# A nanobody against a Bacteroidota ATPase, swap by swap

Let's start with the surface the nanobody covered. On this ATPase from Bacteroidota, possibly a single domain of the full protein, it was a patch of loops, strands and helices where charged side chains mixed with small and hydrophobic ones.

Here is the target: MKKYILSLLTVVALTLNSTAQSKITETSIEVDGLCGMCKQRIENAAYLPGVKKVNWDKETHQLDLVFRNDKVSKKDIIASINTAGHDVKGAIASDEQYANIHGCCRYRDEGLRANNGLGDALCNKEKK

And the starting nanobody: EVQLVESGGGLVQPGGSLRLSCAASGFPLNGYAMYWVRQAPGKGLEWVSEIIFAIARTKYPQSVRGRFTISRDNAKNTLYLQMNSLRPEDTAVYYCAKLDPYSDNKNILDALDVRGQGTLVTVSS

Computed backbone of the complex, before any changes:
């Protein structure tokens, strides 16, 4: 009786641990954007059901993600970001999707990209 | 259906030039991040050029900067690598590759989709 109980618990413990460890993905992806408006748009788009953490840094263009990989995929998150008008490294938004973002947020424009920090000022003036 | 076909390699003397071509089919180049990578005899893969078409951004490691230039012809769906001032250490098989943005690999070289046979560049006197 004791030998069977120990053997059963060992098998159950091994299977539970293996399954639990495979369900969380932590990754970082490069997403183009210029400003605080872009940060809000990118993070809102990335925050799908099953995503636990999002943080986009406008200086590095890195979006940090933590998500349940059994509830949402990296591909779904990237597709949502593209739909919001933002390019991901290696997976760009369509021209139509990109054209819908505010003019001050047009990160494909080399002039705006070269003027770090000015995007926030330009977006604030355009709004009000 | 996705194909990458490298060409333009050959034997060249030190200081010489070569232009490599990568004919892509089954996907448009302009939607992706594309790379040239090389493998020298007895060594691992090394990245030597990156292009992101949407923002016209190119990158090079210091070992080739100023000597190599990546470019494209979208009408021909073809990627190029212009190699100038070639040195014996540039001897390698050269491949073009597409970044898989959906890969879980954190190392960029492991996230590259290398499909072609490559093209051999030999720099020897």
């Amino acid at each position: 009786m004791k030998k069977y109980i120990l053997s059963l618990l060992t098998v159950v413990a091994l299977t539970l641990n293996s399954t639990a460890q495979s369900k969380i993905t932590e990754t970082s992806i490069e997403v183009d954007g210029l400003c605080g408006m872009c940060k809000q748009r990118i993070e809102n788009a990335a925050y799908l059901p099953g995503v636990k953490k999002v943080n986009w840094d406008k200086e590095t263009h890195q979006l940090d993600l933590v998500f349940r990989n059994d509830k949402v995929s990296k591909k779904d998150i990237i597709a949502s970001i593209n739909t919001a008008g933002h390019d991901v490294k290696g997976a760009i938004a369509s021209d139509e999707q990109y054209a819908n973002i505010h003019g001050c947020c047009r990160y494909r424009d080399e002039g705006l990209r070269a003027n770090n920090g000015l995007g926030d000022a330009l977006c604030n003036k355009e709004k009000k | 259906e996705v194909q990458l076909v490298e060409s333009g390699g050959g034997l060249v003397q030190p200081g010489g030039s070569l232009r490599l071509s990568c004919a892509a089919s089954g996907f448009p180049l302009n939607g992706y991040a594309m790379y040239w990578v090389r493998q020298a005899p007895g060594k691992g893969l090394e990245w030597v050029s990156e292009i992101i078409f949407a923002i016209a951004r190119t990158k090079y490691p210091q070992s080739v900067r100023g000597r190599f230039t990546i470019s494209r012809d979208n009408a021909k769906n073809t990627l190029y690598l212009q190699m100038n001032s070639l040195r014996p250490e540039d001897t390698a098989v050269y491949y073009c590759a597409k970044l898989d943005p959906y890969s879980d690999n954190k190392n960029i070289l492991d996230a590259l989709d290398v499909r072609g046979q490559g093209t051999l560049v030999t720099v020897s006197s």

Numbering runs sequentially along each chain, not by an antibody scheme. Every structure and every effect of a swap came from a model's predictions, not from measurement. Each round modified the incumbent, the best design so far, and only swaps that improved on it were kept.

## P101L

In the binder's CDR3, Pro101 lay against target Gly90 and Ala91, its backbone hydrogen-bonded to Lys74. With leucine there, the design was predicted to bind far more weakly. The model could no longer place it reliably; proline's rigid ring may have shaped the loop for those contacts.

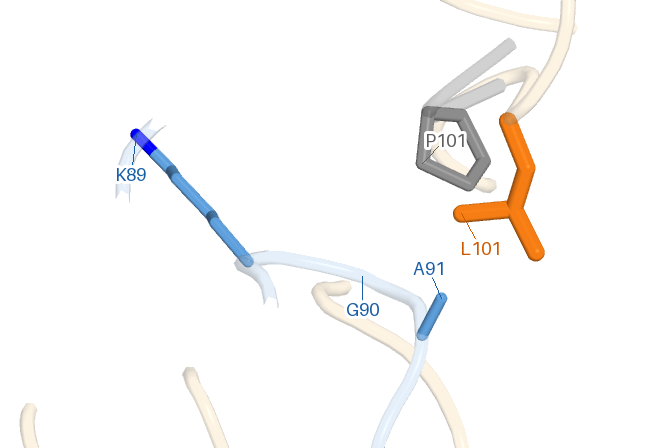
P101L laid onto the earlier pose, with the old side chain gray, the new one orange, and target Lys89, Gly90 and Ala91 blue. Here and below, any dashes link polar atoms that lie close in one sampled model; the text follows the consensus of the predictions, so the two can differ.

## G31E, P101L and S103W

This round combined that leucine with swaps at CDR1's Gly31, which grazed target Gly90, Ala91 and Ile92, and CDR3's Ser103, whose backbone hydrogen-bonded to target Lys74. The trio ranked far worse and had no dependable binding geometry. P101L alone could account for that, so we cannot judge the others.

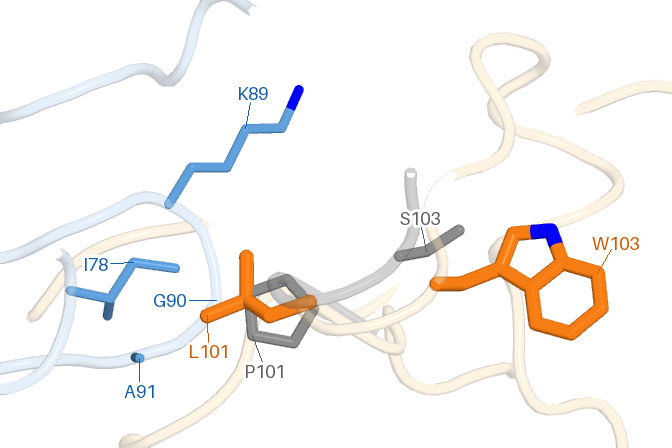
P101L and S103W with target Ile78, Lys89, Gly90 and Ala91.

## D104K

Asp104, in CDR3, made no consistent contact with the target. Reversing its charge was strongly disfavored by the calculation, leaving the binder's position uncertain. Direct contacts don't explain this, though repulsion from nearby target Lys74 is one possibility.

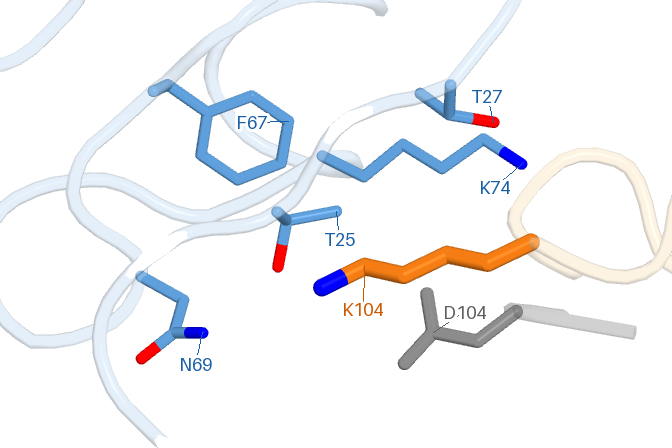
D104K on the earlier pose, near target Thr25, Thr27 and Lys74.

## Y32N, A33Q and D104R

Next, Asp104 became arginine, alongside two CDR1 swaps: Tyr32 had brushed target Gly90, and Ala33 had rested against Lys89. By the model, this variant was far less likely to bind. No convincing complex emerged. Positive charge at 104 was again a suspect, but no swap was isolated.

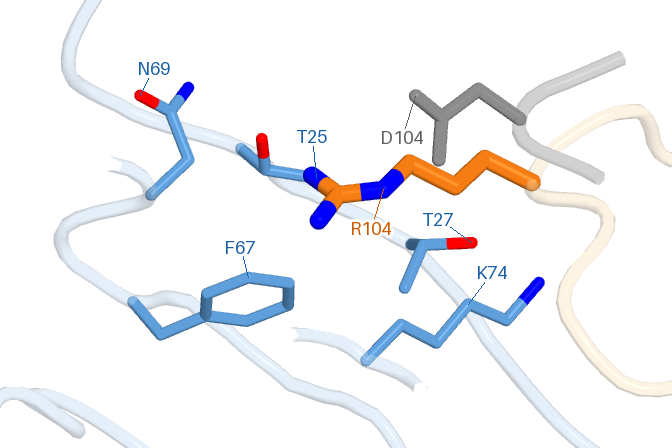
D104R on the earlier pose, near target Thr25, Thr27 and Lys74.

## A33D

What about an acid in place of the binder's Ala33, right beside target Lys89? It ranked worse, and the structure was too uncertain to show any salt bridge. Perhaps the space suited nothing much larger than a methyl group.

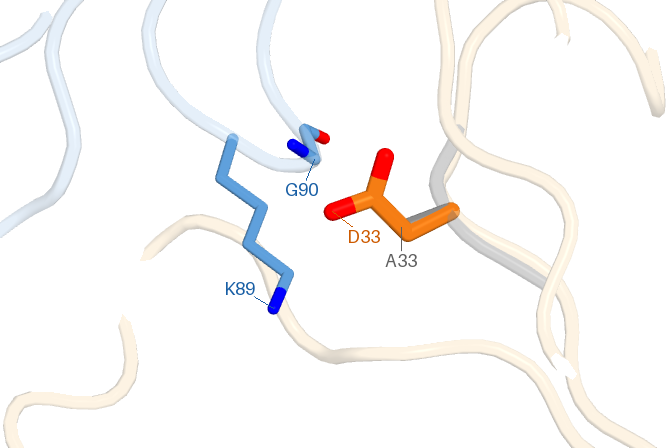
A33D on the earlier pose, beside target Lys89 and Gly90.

## L99I

CDR3's Leu99 also leaned on target Lys89. Its isomer, isoleucine, was predicted to destabilize the complex severely, and no clear docking arrangement remained. Branching closer to the backbone may have spoiled the packing or the loop's shape.

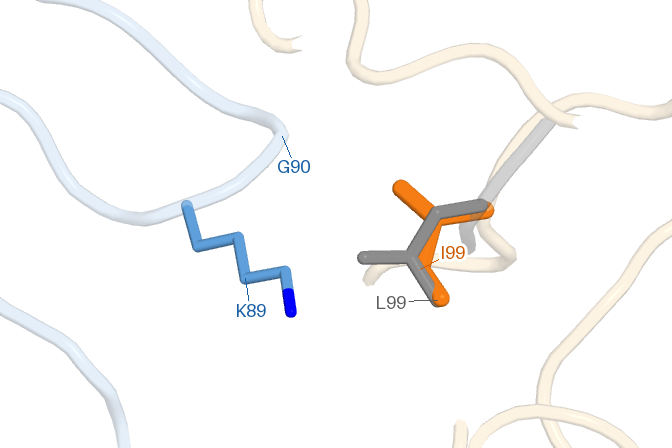
L99I on the earlier pose, beside target Lys89 and Gly90.

## I52S

Over in CDR2, Ile52 was another neighbor of target Lys89. The serine variant was predicted to bind far more tightly and became the incumbent.

Ser52 still touched Lys89, while the binder's Phe53 gained contacts with target Glu30, Asp32 and Asp87. The binder's Arg57 no longer sat near Lys89's like charge, although Leu99 lost its contact with that lysine. A smaller side chain probably let CDR2 settle closer.

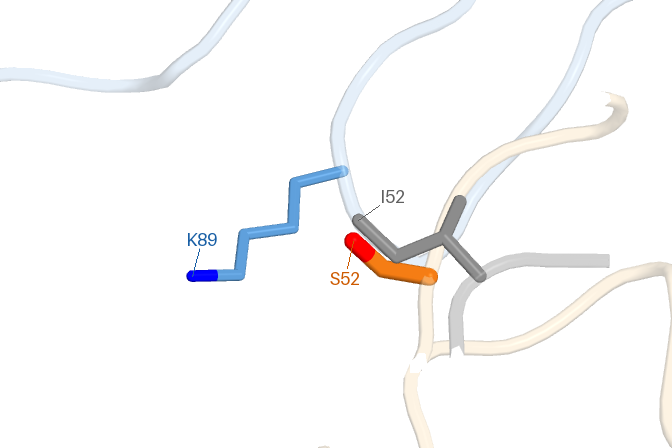
I52S beside target Lys89.

## Y32E

Back in CDR1, Tyr32 only skimmed target Gly90. Glutamate was favored by the calculation and was carried forward with Ser52. It touched Gly90 just as lightly, but the binder's Leu99 returned to target Lys89. Subtle repacking, or an acid's attraction to the target's lysines, might have contributed.

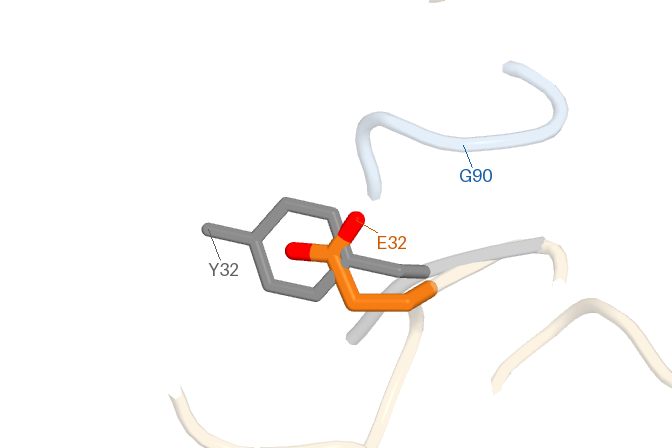
Y32E beside target Gly90.

## Y102L

Tyr102 of CDR3 lay against Lys75 and Ile78 on a target helix. Leucine ranked far worse, and the model lost confidence in where the binder sat. A broad aromatic ring plausibly covered those side chains in a way leucine could not.

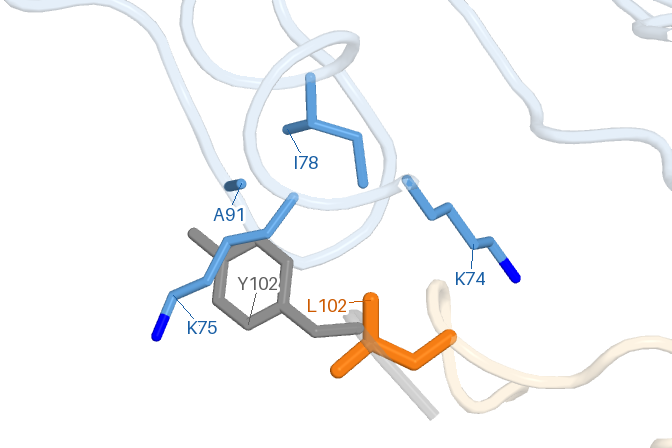
Y102L with target Lys74, Lys75, Ile78 and Ala91.

## F53S

By now, CDR2's Phe53 touched target Glu30, Asp32, Asp87, Val88 and Lys89. Serine ranked about the same, so the incumbent stayed. Ser53 merely grazed target Asp32 and Ile92, and the binder's Arg57 was no longer close to target Arg113. The ring apparently contributed less than its contacts suggested.

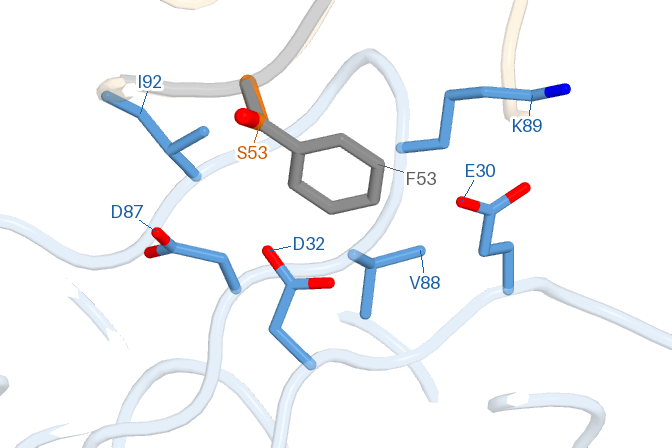
F53S with target Glu30, Asp32, Asp87 and Ile92.

## S103K

Recall that the binder's Ser103 held target Lys74 through its backbone. Lysine left predicted binding essentially unchanged and was not kept. The hydrogen bond survived, presumably because it did not need serine's side chain.

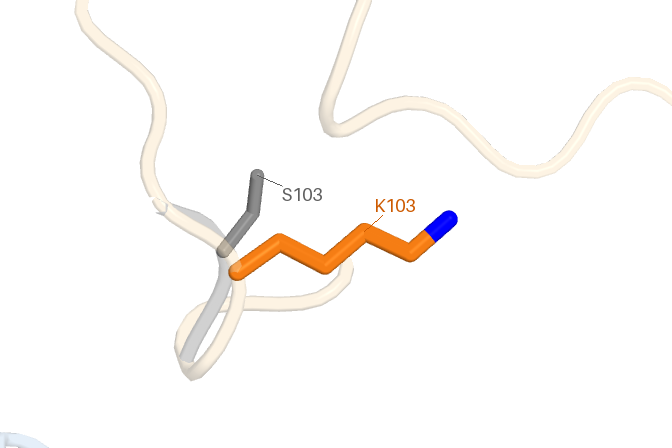
S103K, with no target residue close enough to draw.

## F53G

This round removed the binder's Phe53 side chain altogether, taking the ring off the target's acids, Val88 and Lys89. The calculation showed no real preference, and phenylalanine stayed. Gly53 only brushed target Ile92. As with serine, perhaps little was lost because a hydrophobic ring gains little from covering carboxylates.

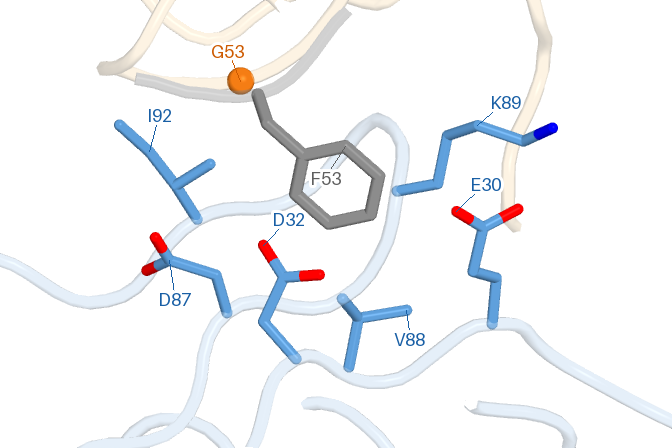
F53G with target Asp32, Val88, Lys89 and Ile92.

## I55L, R57K and N105Y

In CDR2, Ile55 rested on target Arg108 and Arg113, while Arg57 formed a salt bridge with target Asp32 but sat near Arg113's positive charge. CDR3's Asn105 had no stable partner on the target. Together, the swaps were predicted to stabilize the complex, and all three entered the incumbent.

Leu55 kept both arginine contacts and added target Glu110. Lys57 paired with target Glu30, clear of Arg113, and Tyr105 lightly touched target Lys74. Reduced repulsion may have helped, but this round could not assign credit.

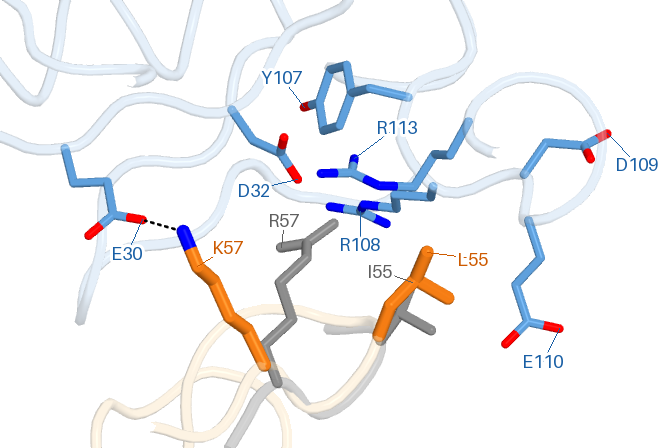
I55L and R57K with target Glu30, Asp32, Arg108, Glu110 and Arg113.

## L55I

The binder's Leu55, against target Arg108, Glu110 and Arg113, was then changed back to isoleucine. By the model, binding was about equally likely, so leucine remained. Ile55 lost only the Glu110 contact, suggesting that the previous gain owed more to R57K, N105Y or both.

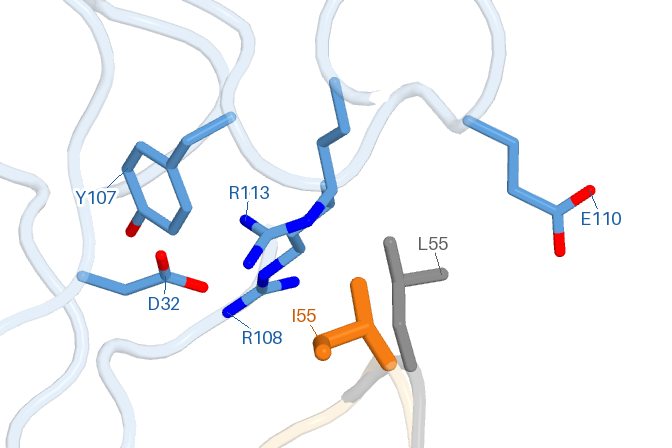
L55I with target Arg108, Glu110 and Arg113.

## A33H

Here histidine replaced CDR1's Ala33, still nestled against target Lys89. The variant was predicted to bind far more weakly and had no trustworthy placement. Crowding seems likely, since aspartate, and glutamine in combination, had also fared poorly here.

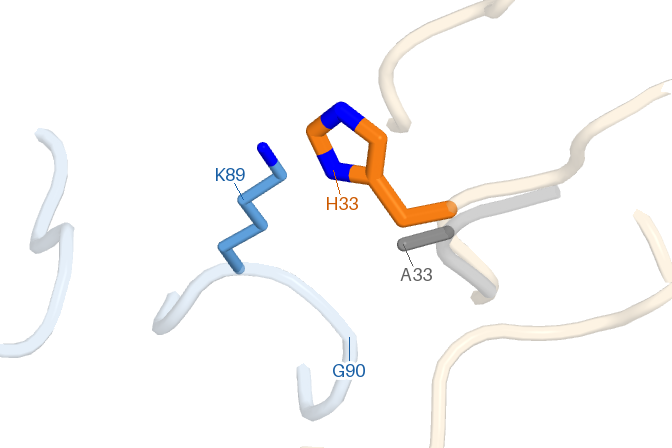
A33H beside target Lys89 and Gly90.

## The design and its target

The best design came from round 13. It carried Y32E, I52S, I55L, R57K and N105Y, and ranked far better than the start.

Here is its sequence: EVQLVESGGGLVQPGGSLRLSCAASGFPLNGEAMYWVRQAPGKGLEWVSEISFALAKTKYPQSVRGRFTISRDNAKNTLYLQMNSLRPEDTAVYYCAKLDPYSDYKNILDALDVRGQGTLVTVSS

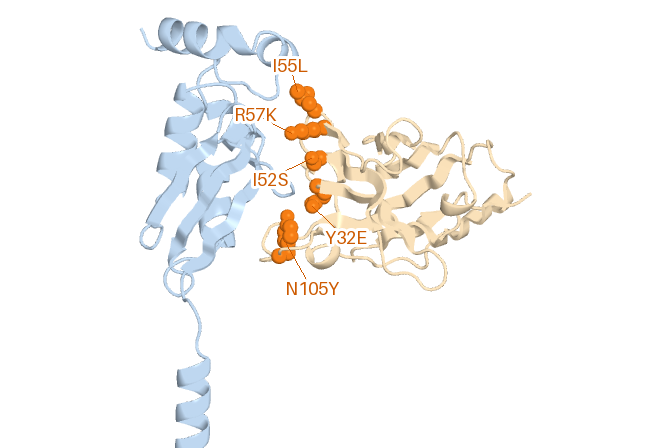
The whole final complex, with the target pale blue, the binder pale orange, and side chains that differ from the start as orange spheres.

So what did this target want? Its Lys89 was the center of the modelled interface, forming a salt bridge with the binder's Glu50 and surrounded by Ala33, Ser52 and Leu99. There the predictions favored a precise fit: alanine at 33, small serine over isoleucine at 52, and leucine over its isomer at 99.

In CDR3, they favored proline at 101 against target Gly90 and Ala91, aromatic tyrosine at 102 against the helix, and backbone hydrogen bonds from 101 and 103 to target Lys74. Elsewhere they preferred glutamate at binder position 32 and, tested only together, lysine at 57 facing target Glu30 and tyrosine at 105. Positions 53 and 55 tolerated the alternatives tried, and 103 accepted lysine.

The predictions argued against enlarging the binder's Ala33, trading Pro101 or Tyr102 for leucine, and putting a positive charge at 104, even though the aspartate there had no lasting contact with the target.